The binder, a nanobody, covered a mixed surface on a phage repressor protein from Halobacteria: an extended N-terminal stretch, a cluster of aromatic side chains on helices, and a rim of acidic residues.

Target sequence: MVKRVKWLSKIDYFIFEFFDDHDIEVSPKVLAANIGYDAGYAGKRLRALSTSGLLQQNENDLYELSDLGREFLAGDLATDEVEALDPSEQ

Starting nanobody: EVQLVESGGGLVQPGGSLRLSCAASGFTGRILGESWVRQAPGKGLEWIGRINRRGSTYYNPSLQSLVTISRDNSKNTLYLQMNSLRAEDTATYYCARLVMDFDGLGYYWGQGTTVTVSS

Structure prediction before any mutation:
């Protein structure tokens, strides 16, 4: 049996995989190149994930894991907590 | 095919102890967390606790003194140790996984194993 969070898209898995493996700050272009996606689309998802609070954009316009994003990757958020972070509802 | 298979349930006397197992197979994504929940007959789901990716455990405060969650990564198996069992612990016990894979974030549940605490 499975329940899924629908607002997360396929590219978001690769974005989180990147940050899980490389806990650094990156530009949309560098991220896109590393995960094999179009930079425009990667940038759109980076902004959405920042709106959700799972990522944050720093003062140098680079993206990184937020504290909440670290909790998410550690397995400290329940599914309904992640569903509540839907950026389209903010 | 992904599977979570709970085992170790059965009939136990009040005051007894029981260890449940959850064997996992077929998962390909990133396992974010693993948990135990239970459902007593005619009741809703009750969260027991979880173990995160780093091995830290978190418990329902009302059950914390009675249960212990552990994991053996080499056997891909999650455990629930229960002590001082009472009639109110009669329930179906489920293990669950929070997994990030190509289809997104998924919360997977097994079929459950039934524990009956009775004289």
């Amino acid at each position: 049996m499975v329940k899924r969070v629908k607002w997360l898209s396929k590219i978001d898995y690769f974005i989180f995989e990147f940050f899980d493996d490389h806990d650094i700050e990156v530009s949309p272009k560098v991220l896109a190149a590393n995960i094999g996606y179009d930079a425009g689309y990667a940038g759109k998802r980076l902004r959405a994930l920042s709106t959700s609070g799972l990522l944050q954009q720093n003062e140098n316009d680079l993206y990184e894991l937020s504290d909440l994003g670290r909790e998410f990757l550690a397995g400290d958020l329940a599914t309904d907590e992640v569903e509540a972070l839907d950026p389209s509802e903010q | 095919e992904v599977q979570l298979v709970e085992s170790g349930g059965g009939l136990v006397q009040p005051g007894g102890s029981l260890r449940l197992s959850c064997a996992a197979s077929g998962f390909t994504g990133r396992i974010l967390g693993e948990s135990w929940v239970r459902q007593a007959p005619g009741k809703g789901l009750e969260w027991i606790g979880r173990i995160n990716r780093r091995g830290s455990t978190y418990y329902n405060p009302s059950l914390q003194s009675l249960v212990t969650i552990s994991r053996d990564n080499s056997k891909n198996t999650l455990y629930l140790q229960m002590n001082s069992l009472r009639a109110e612990d009669t329930a179906t016990y489920y293990c669950a996984r929070l997994v990030m894979d190509f289809d997104g974030l998924g919360y997977y549940w097994g079929q459950g194993t039934t524990v009956t605490v009775s004289s």

Residues are numbered sequentially along each chain, not by an antibody scheme. All structures and binding effects were computed rather than measured, and may be mistaken.

## Candidate 1: M100H, F102D

In the binder's CDR3, Met100 lay against the target's Tyr13, Phe16 and Phe72, and Phe102 against target Tyr13 and Phe14. In the model, M100H with F102D appeared to leave the nanobody much worse at binding. No reliable pose emerged. Polar groups probably suited this aromatic patch poorly, though neither substitution was tested alone.

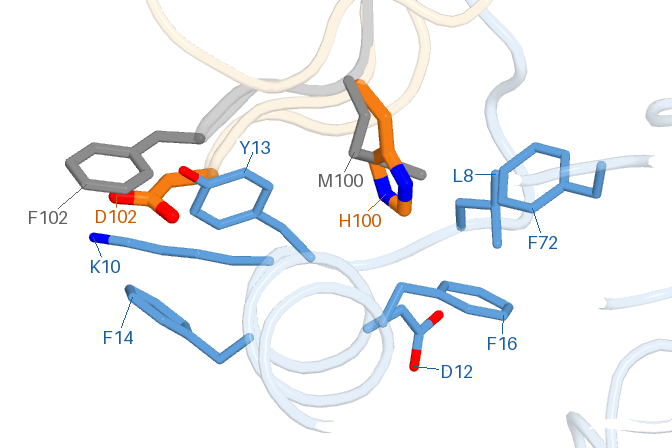
M100H and F102D laid onto the earlier pose, with old side chains gray, new ones orange, and target residues including Tyr13, Phe14, Phe16 and Phe72 blue. Here and below, any dashes link polar atoms that lie close in one sampled model; the text follows the consensus of the predictions, so the two can differ.

## Candidate 2: R50L

The binder's Arg50, in CDR2, formed a salt bridge with target Asp76. Versus the incumbent, still the starting design, R50L was predicted to bind about equally well and was not kept. The leucine only grazed target Gly75, suggesting that the bridge contributed little.

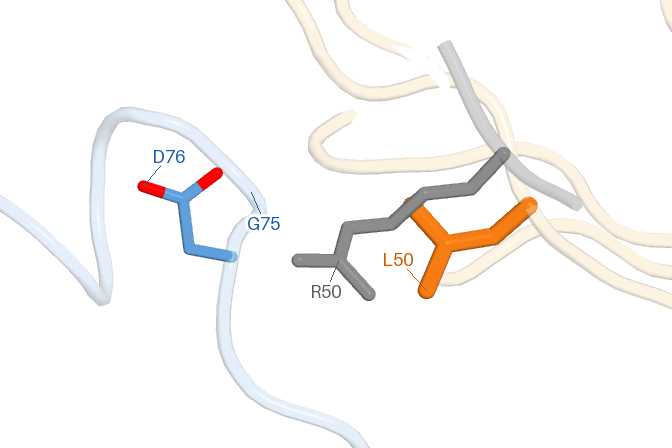
R50L beside target Gly75 and Asp76.

## Candidate 3: Y58W, Y108E

The binder's Tyr58 brushed target Asp76, while its Tyr108 rested on target Val2 and hydrogen-bonded to Arg4. Set against the incumbent, this candidate was a weaker binder in the model. Trp58 made no steady contact, and Glu108 scarcely reached target Met1 and Val2. The pose shifted, and framework Trp109 lost its hold on target Met1. Removing the ring at 108 may have loosened this end of the interface.

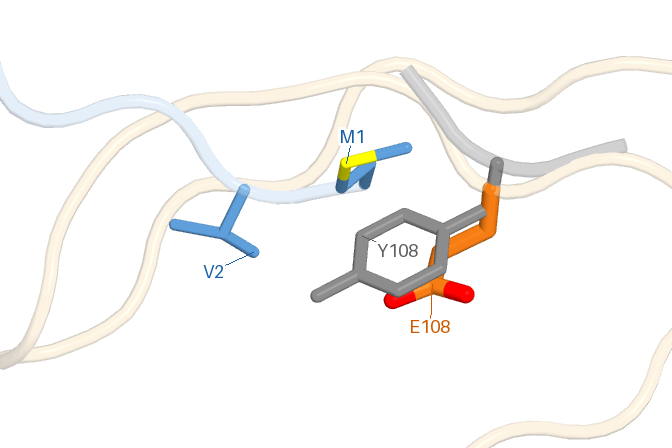
Y108E near target Met1 and Val2, with the old binder laid onto the new pose.

## Candidate 4: Y58H, Y107W, Y108F

The same binder tyrosines changed, along with Tyr107, whose backbone paired with that of target Lys3. The calculation gave weaker binding. His58 still brushed target Asp76, Trp107 kept the pairing and reached target Thr79, and binder Leu32 gained a backbone bond to target Gly75. Phe108 stayed on target Val2 but lost the hydrogen bond to Arg4, which may have outweighed those gains.

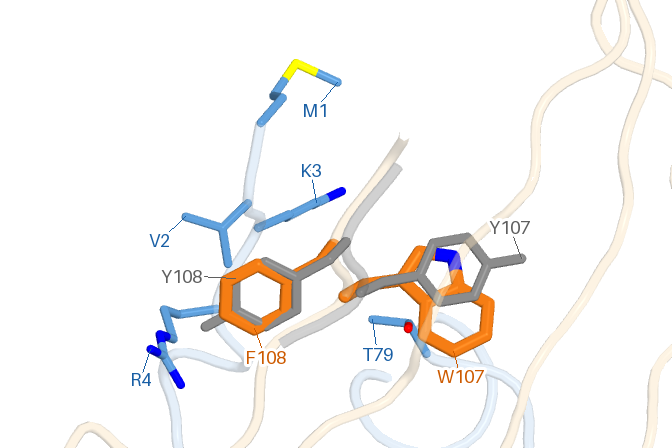
Y107W and Y108F with target Met1 through Arg4 and Thr79.

## Candidate 5: R53W, Y107L

The binder's Arg53, in CDR2, bridged to target Asp20 and hydrogen-bonded to the backbone at Leu73 and Ala74; its Tyr107 paired with target Lys3. The nanobody bearing both substitutions was predicted to stick far worse than the incumbent. It could not be placed with confidence. Tryptophan cannot replace arginine's charge, a plausible but unisolated cause.

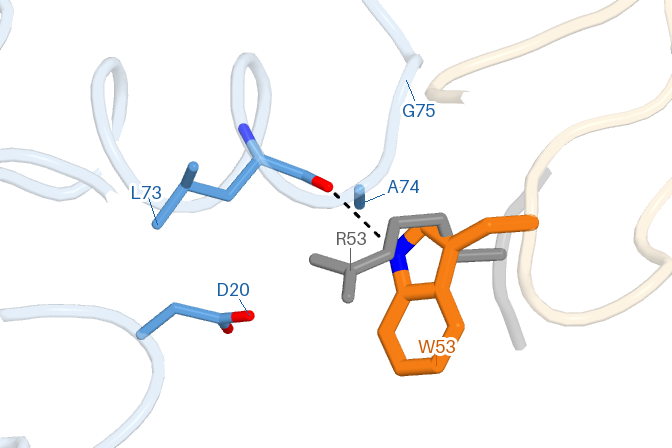
R53W near target Asp20, Leu73, Ala74 and Gly75.

## Candidate 6: R30Y, R53S, D101L

Each replaced binder residue had a charged partner: Arg30 of CDR1 had target Glu17, Asp20 and Asp21, Arg53 had target Asp20, and Asp101 had target Arg4. In this model, the substitutions appeared to impair binding severely. There was no dependable pose, perhaps because so much charge complementarity vanished at once.

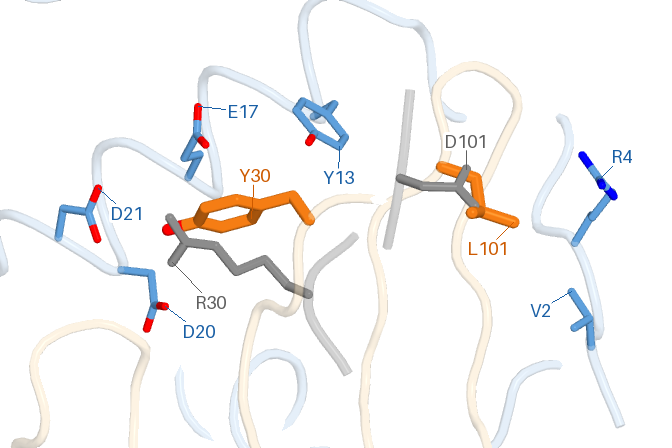
R30Y and D101L with target Arg4, Glu17, Asp20 and Asp21.

## Candidate 7: N52H, L105W, Y107Q

The binder's Asn52 hydrogen-bonded to target Asp76. Its Leu105 and Tyr107 paired with the target's strand backbone, the leucine nestling among target Val5, Leu8, Phe72 and Val82. Versus the incumbent, this candidate was expected to be much the weaker binder. Its placement was uncertain; tryptophan may have been too bulky for the leucine's niche.

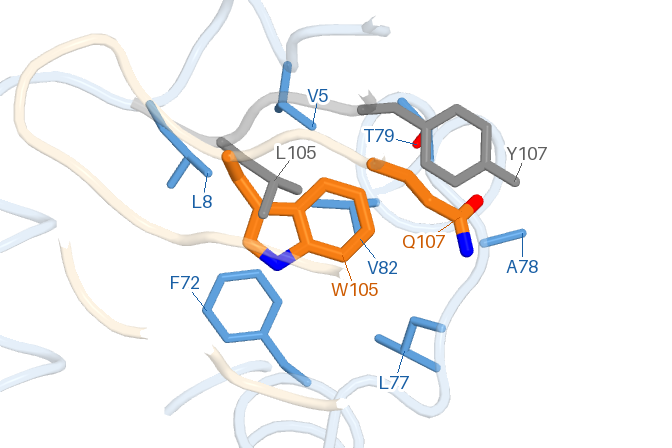
L105W and Y107Q near target Val5, Leu8, Phe72, Thr79 and Val82.

## Candidate 8: M100V

The binder's Met100, lying against target Tyr13, Phe16 and Phe72, changed alone. Set against the incumbent, M100V was a far weaker binder by prediction. No trustworthy pose resulted. Valine, short and branched near the backbone, probably could not reach into the aromatic cluster as methionine had.

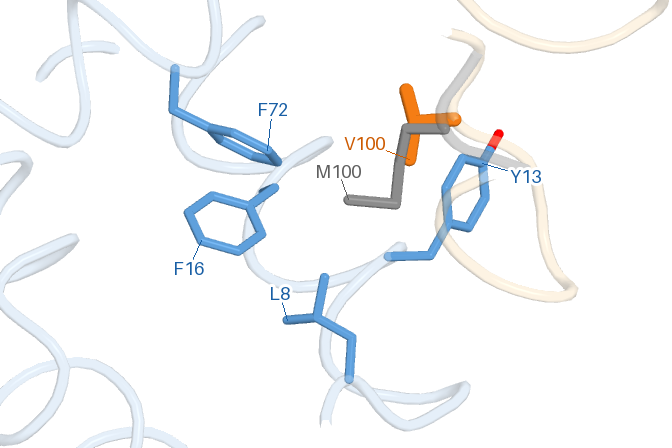
M100V laid onto the earlier pose, with target Leu8, Tyr13, Phe16 and Phe72.

## Candidate 9: M100F

The same methionine, amid the same target rings, became phenylalanine. The computed result was tighter binding, and M100F became the incumbent. Phe100 retained target Tyr13, Phe16 and Phe72 and added Asp12, while binder Arg54 settled against target Ala74. A large, flat ring probably filled the aromatic site more completely.

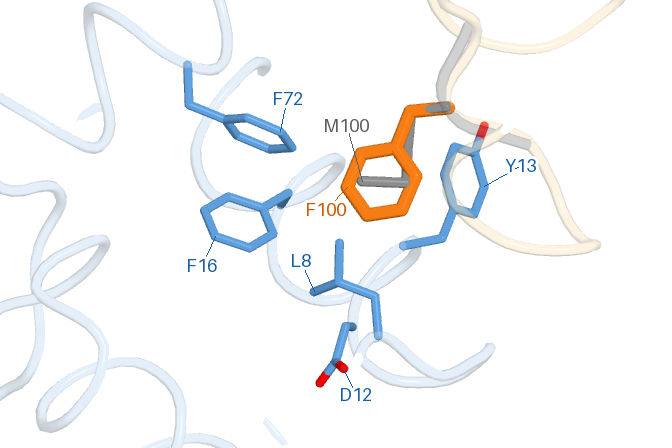
M100F among target Leu8, Asp12, Tyr13, Phe16 and Phe72.

## Candidate 10: F102E, Y107F

The binder's Phe102 lay on target Tyr13 and Phe14; its Tyr107 now touched target Thr79 besides pairing with Lys3. The nanobody bearing these substitutions was predicted to stick worse than the incumbent. Glu102 kept its aromatic neighbours, but Phe107 lost target Thr79. Binder Arg30 traded target Asp21 for Leu73, and binder Arg53 lost its bonds to target Asp20 and Leu73. Any of these losses might have contributed.

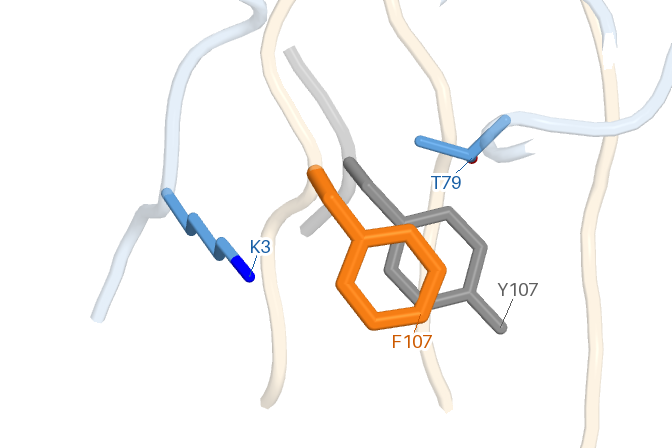
Y107F beside target Lys3 and Thr79.

## Candidate 11: L32H, G104R

The binder's Leu32, in CDR1, covered target Phe72 and Leu73, and its Gly104 skimmed target Arg4. In the model, the pair appeared to weaken binding greatly. No convincing complex formed. Histidine may have been too polar for that patch, or the new arginine may have been repelled by target Arg4.

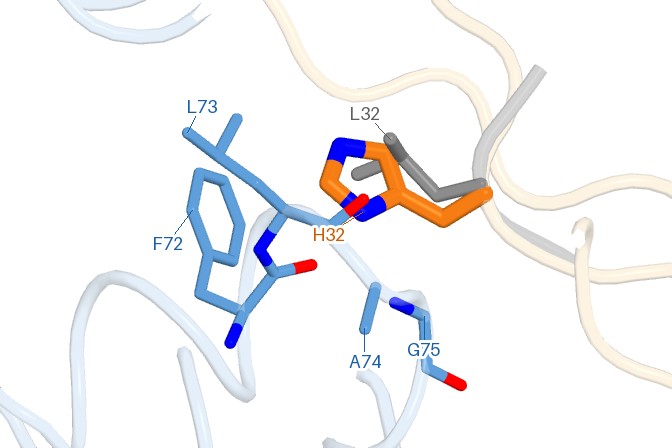
L32H laid onto the earlier pose, with target Phe72 through Gly75.

## Candidate 12: N52L, L98H

The binder's Asn52 touched target Gly75 and hydrogen-bonded to Asp76, while its Leu98 leaned on target Thr79. Versus the incumbent, this was predicted to be by far the weaker binder. The pose was unresolved. Leucine cannot make asparagine's side-chain hydrogen bond, although histidine at 98 could equally have been responsible.

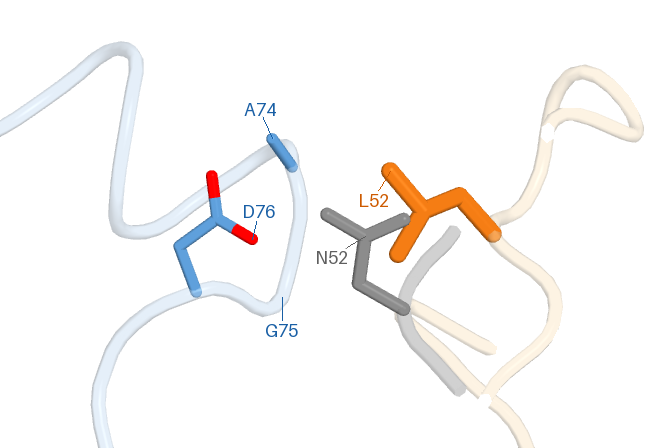
N52L near target Ala74, Gly75 and Asp76.

## Candidate 13: R50N, L105V

In the incumbent, Arg50 only skirted target Gly75 and Asp76, whereas Leu105 filled its hydrophobic niche. Set against it, this candidate was a much weaker binder in the calculation. Asn50 remained peripheral, and Val105 kept its backbone bond but no longer reached target Val82. Binder Arg30 and Arg53 also lost salt bridges. Since position 50 had tolerated leucine, the shortening at 105 seemed the likelier cause.

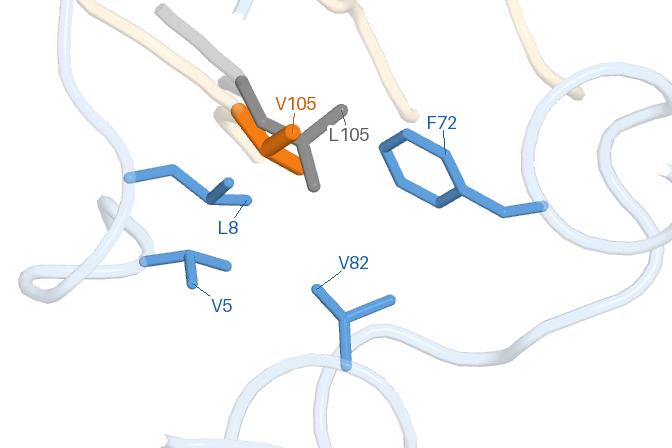
L105V among target Val5, Leu8, Phe72 and Val82.

## Candidate 14: F102E, Y107E

Glutamate replaced both the binder's Phe102, on target Tyr13 and Phe14, and its Tyr107, by target Lys3 and Thr79. Much tighter binding was computed, and both substitutions joined M100F in the incumbent. Glu102 stayed against the rings, while Glu107 preserved the tyrosine's contacts and added a hydrogen bond to target Thr79.

Candidate 10 differed only in having Phe107 and showed the same rearrangements elsewhere, so the gap between them traced to position 107. The new hydrogen bond, and perhaps negative charge near target Lys3, could explain it.

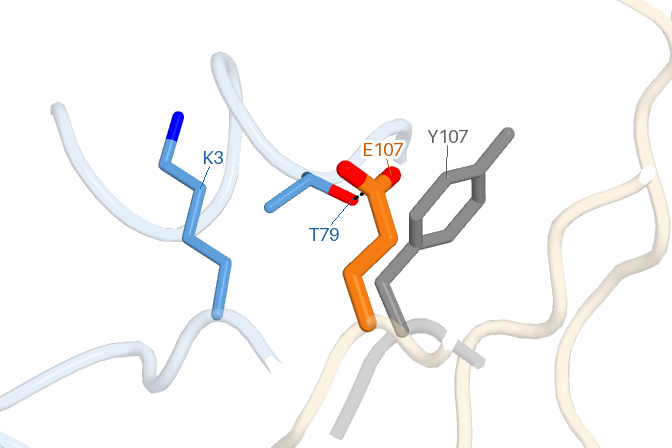
Y107E beside target Lys3 and Thr79.

## Candidate 15: R30M, L32F, D101S

The binder's Arg30 now engaged target Glu17, Asp20 and Leu73; its Leu32 covered target Phe72, Leu73 and Gly75; and its Asp101 bridged to target Arg4. In this model, the substitutions appeared to improve binding, and all were carried forward.

Met30 spread over target Tyr13, Phe16, Glu17 and Leu73, Phe32 kept the leucine's partners, and Ser101 merely brushed target Tyr13. Binder Arg53 recovered its bonds to target Asp20 and Leu73, though some packing was lost elsewhere, including that of binder Leu105 against target Phe72. Hydrophobic coverage by CDR1 may have repaid the lost salt bridges, but no single substitution could be credited.

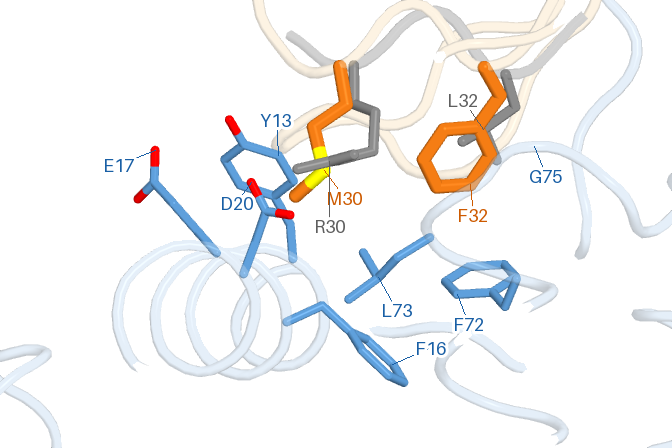
R30M and L32F with target Tyr13, Phe16, Glu17, Phe72 and Leu73.

## Candidate 16: E102L

The binder's Glu102 lay along target Lys10, Tyr13 and Phe14, forming a salt bridge with the lysine. The nanobody bearing E102L was predicted to stick about as well as the incumbent, which was retained. Leucine touched the same residues, so either the bridge mattered little or nonpolar contact made up for it.

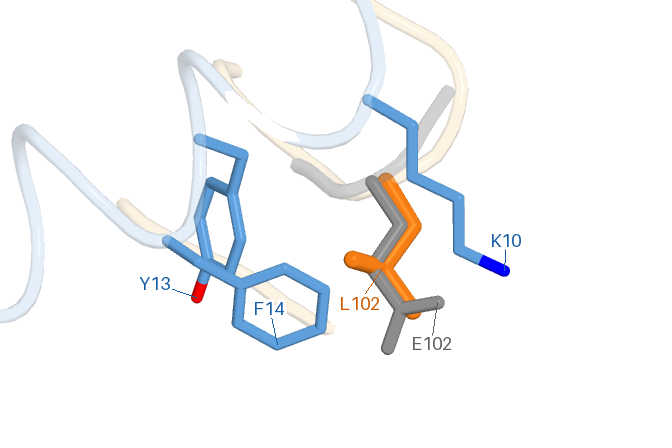
E102L beside target Lys10, Tyr13 and Phe14.

## Candidate 17: R53P, F100L, G106A

The binder's Arg53 held target Asp20, Leu73 and Ala74, its Phe100 occupied the aromatic cluster, and its Gly106 grazed target Lys3 and Arg4. Versus the incumbent, this candidate was expected to bind far more weakly. Leu100 kept the aromatic partners and Ala106 met target Arg4, but Pro53 hardly reached the target, and binder Met30 lost target Phe16 and Leu73. Proline has neither a charge nor a backbone NH, which probably mattered, though the smaller side chain at 100 may have contributed.

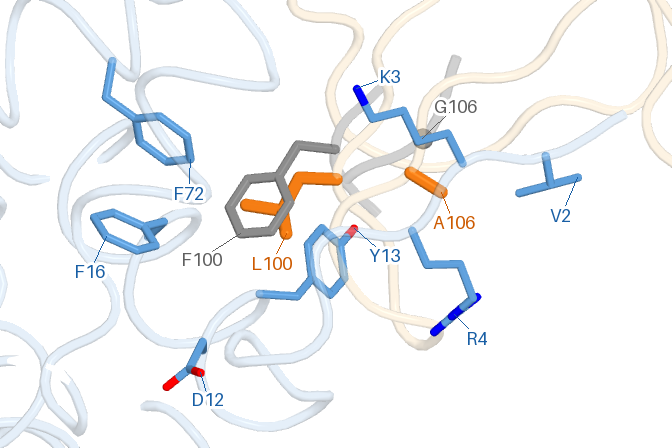
F100L and G106A with target Lys3, Arg4, Tyr13, Phe16 and Phe72.

## The resulting design

Candidate 15 was the best overall, carrying R30M, L32F, M100F, D101S, F102E and Y107E. It was predicted to bind far better than the starting nanobody, with a confidently modelled interface.

Final sequence: EVQLVESGGGLVQPGGSLRLSCAASGFTGMIFGESWVRQAPGKGLEWIGRINRRGSTYYNPSLQSLVTISRDNSKNTLYLQMNSLRAEDTATYYCARLVFSEDGLGEYWGQGTTVTVSS

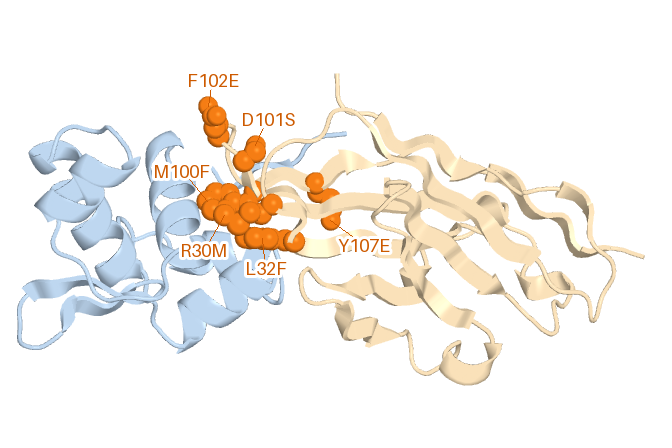
The final complex, with the target pale blue, the binder pale orange and side chains that differ from the start as orange spheres.

## What the predictions favored

The clearest preferences were in the binder's CDR3: phenylalanine at 100 for target Tyr13, Phe16 and Phe72, and glutamate at 107, whose backbone paired with target Lys3, although its hydrogen bond to Thr79 did not persist in the final model. Combined substitutions also argued for keeping binder Leu105 and Tyr108 along the target's N-terminal stretch.

In the other loops, the predictions favored hydrophobic Met30 and Phe32 near target Leu73, introduced together with Ser101, and suggested keeping binder Arg53 and Asn52 as partners for target Asp20 and Asp76. Salt bridges from binder positions 50 and 102 appeared dispensable, since each accepted leucine.

The firmest thing to avoid was valine at binder position 100. More tentatively, because they came with other changes, the predictions disfavored histidine at 32 or 100, a larger or smaller residue at 105, arginine at 104, and any of the tested replacements for Arg53.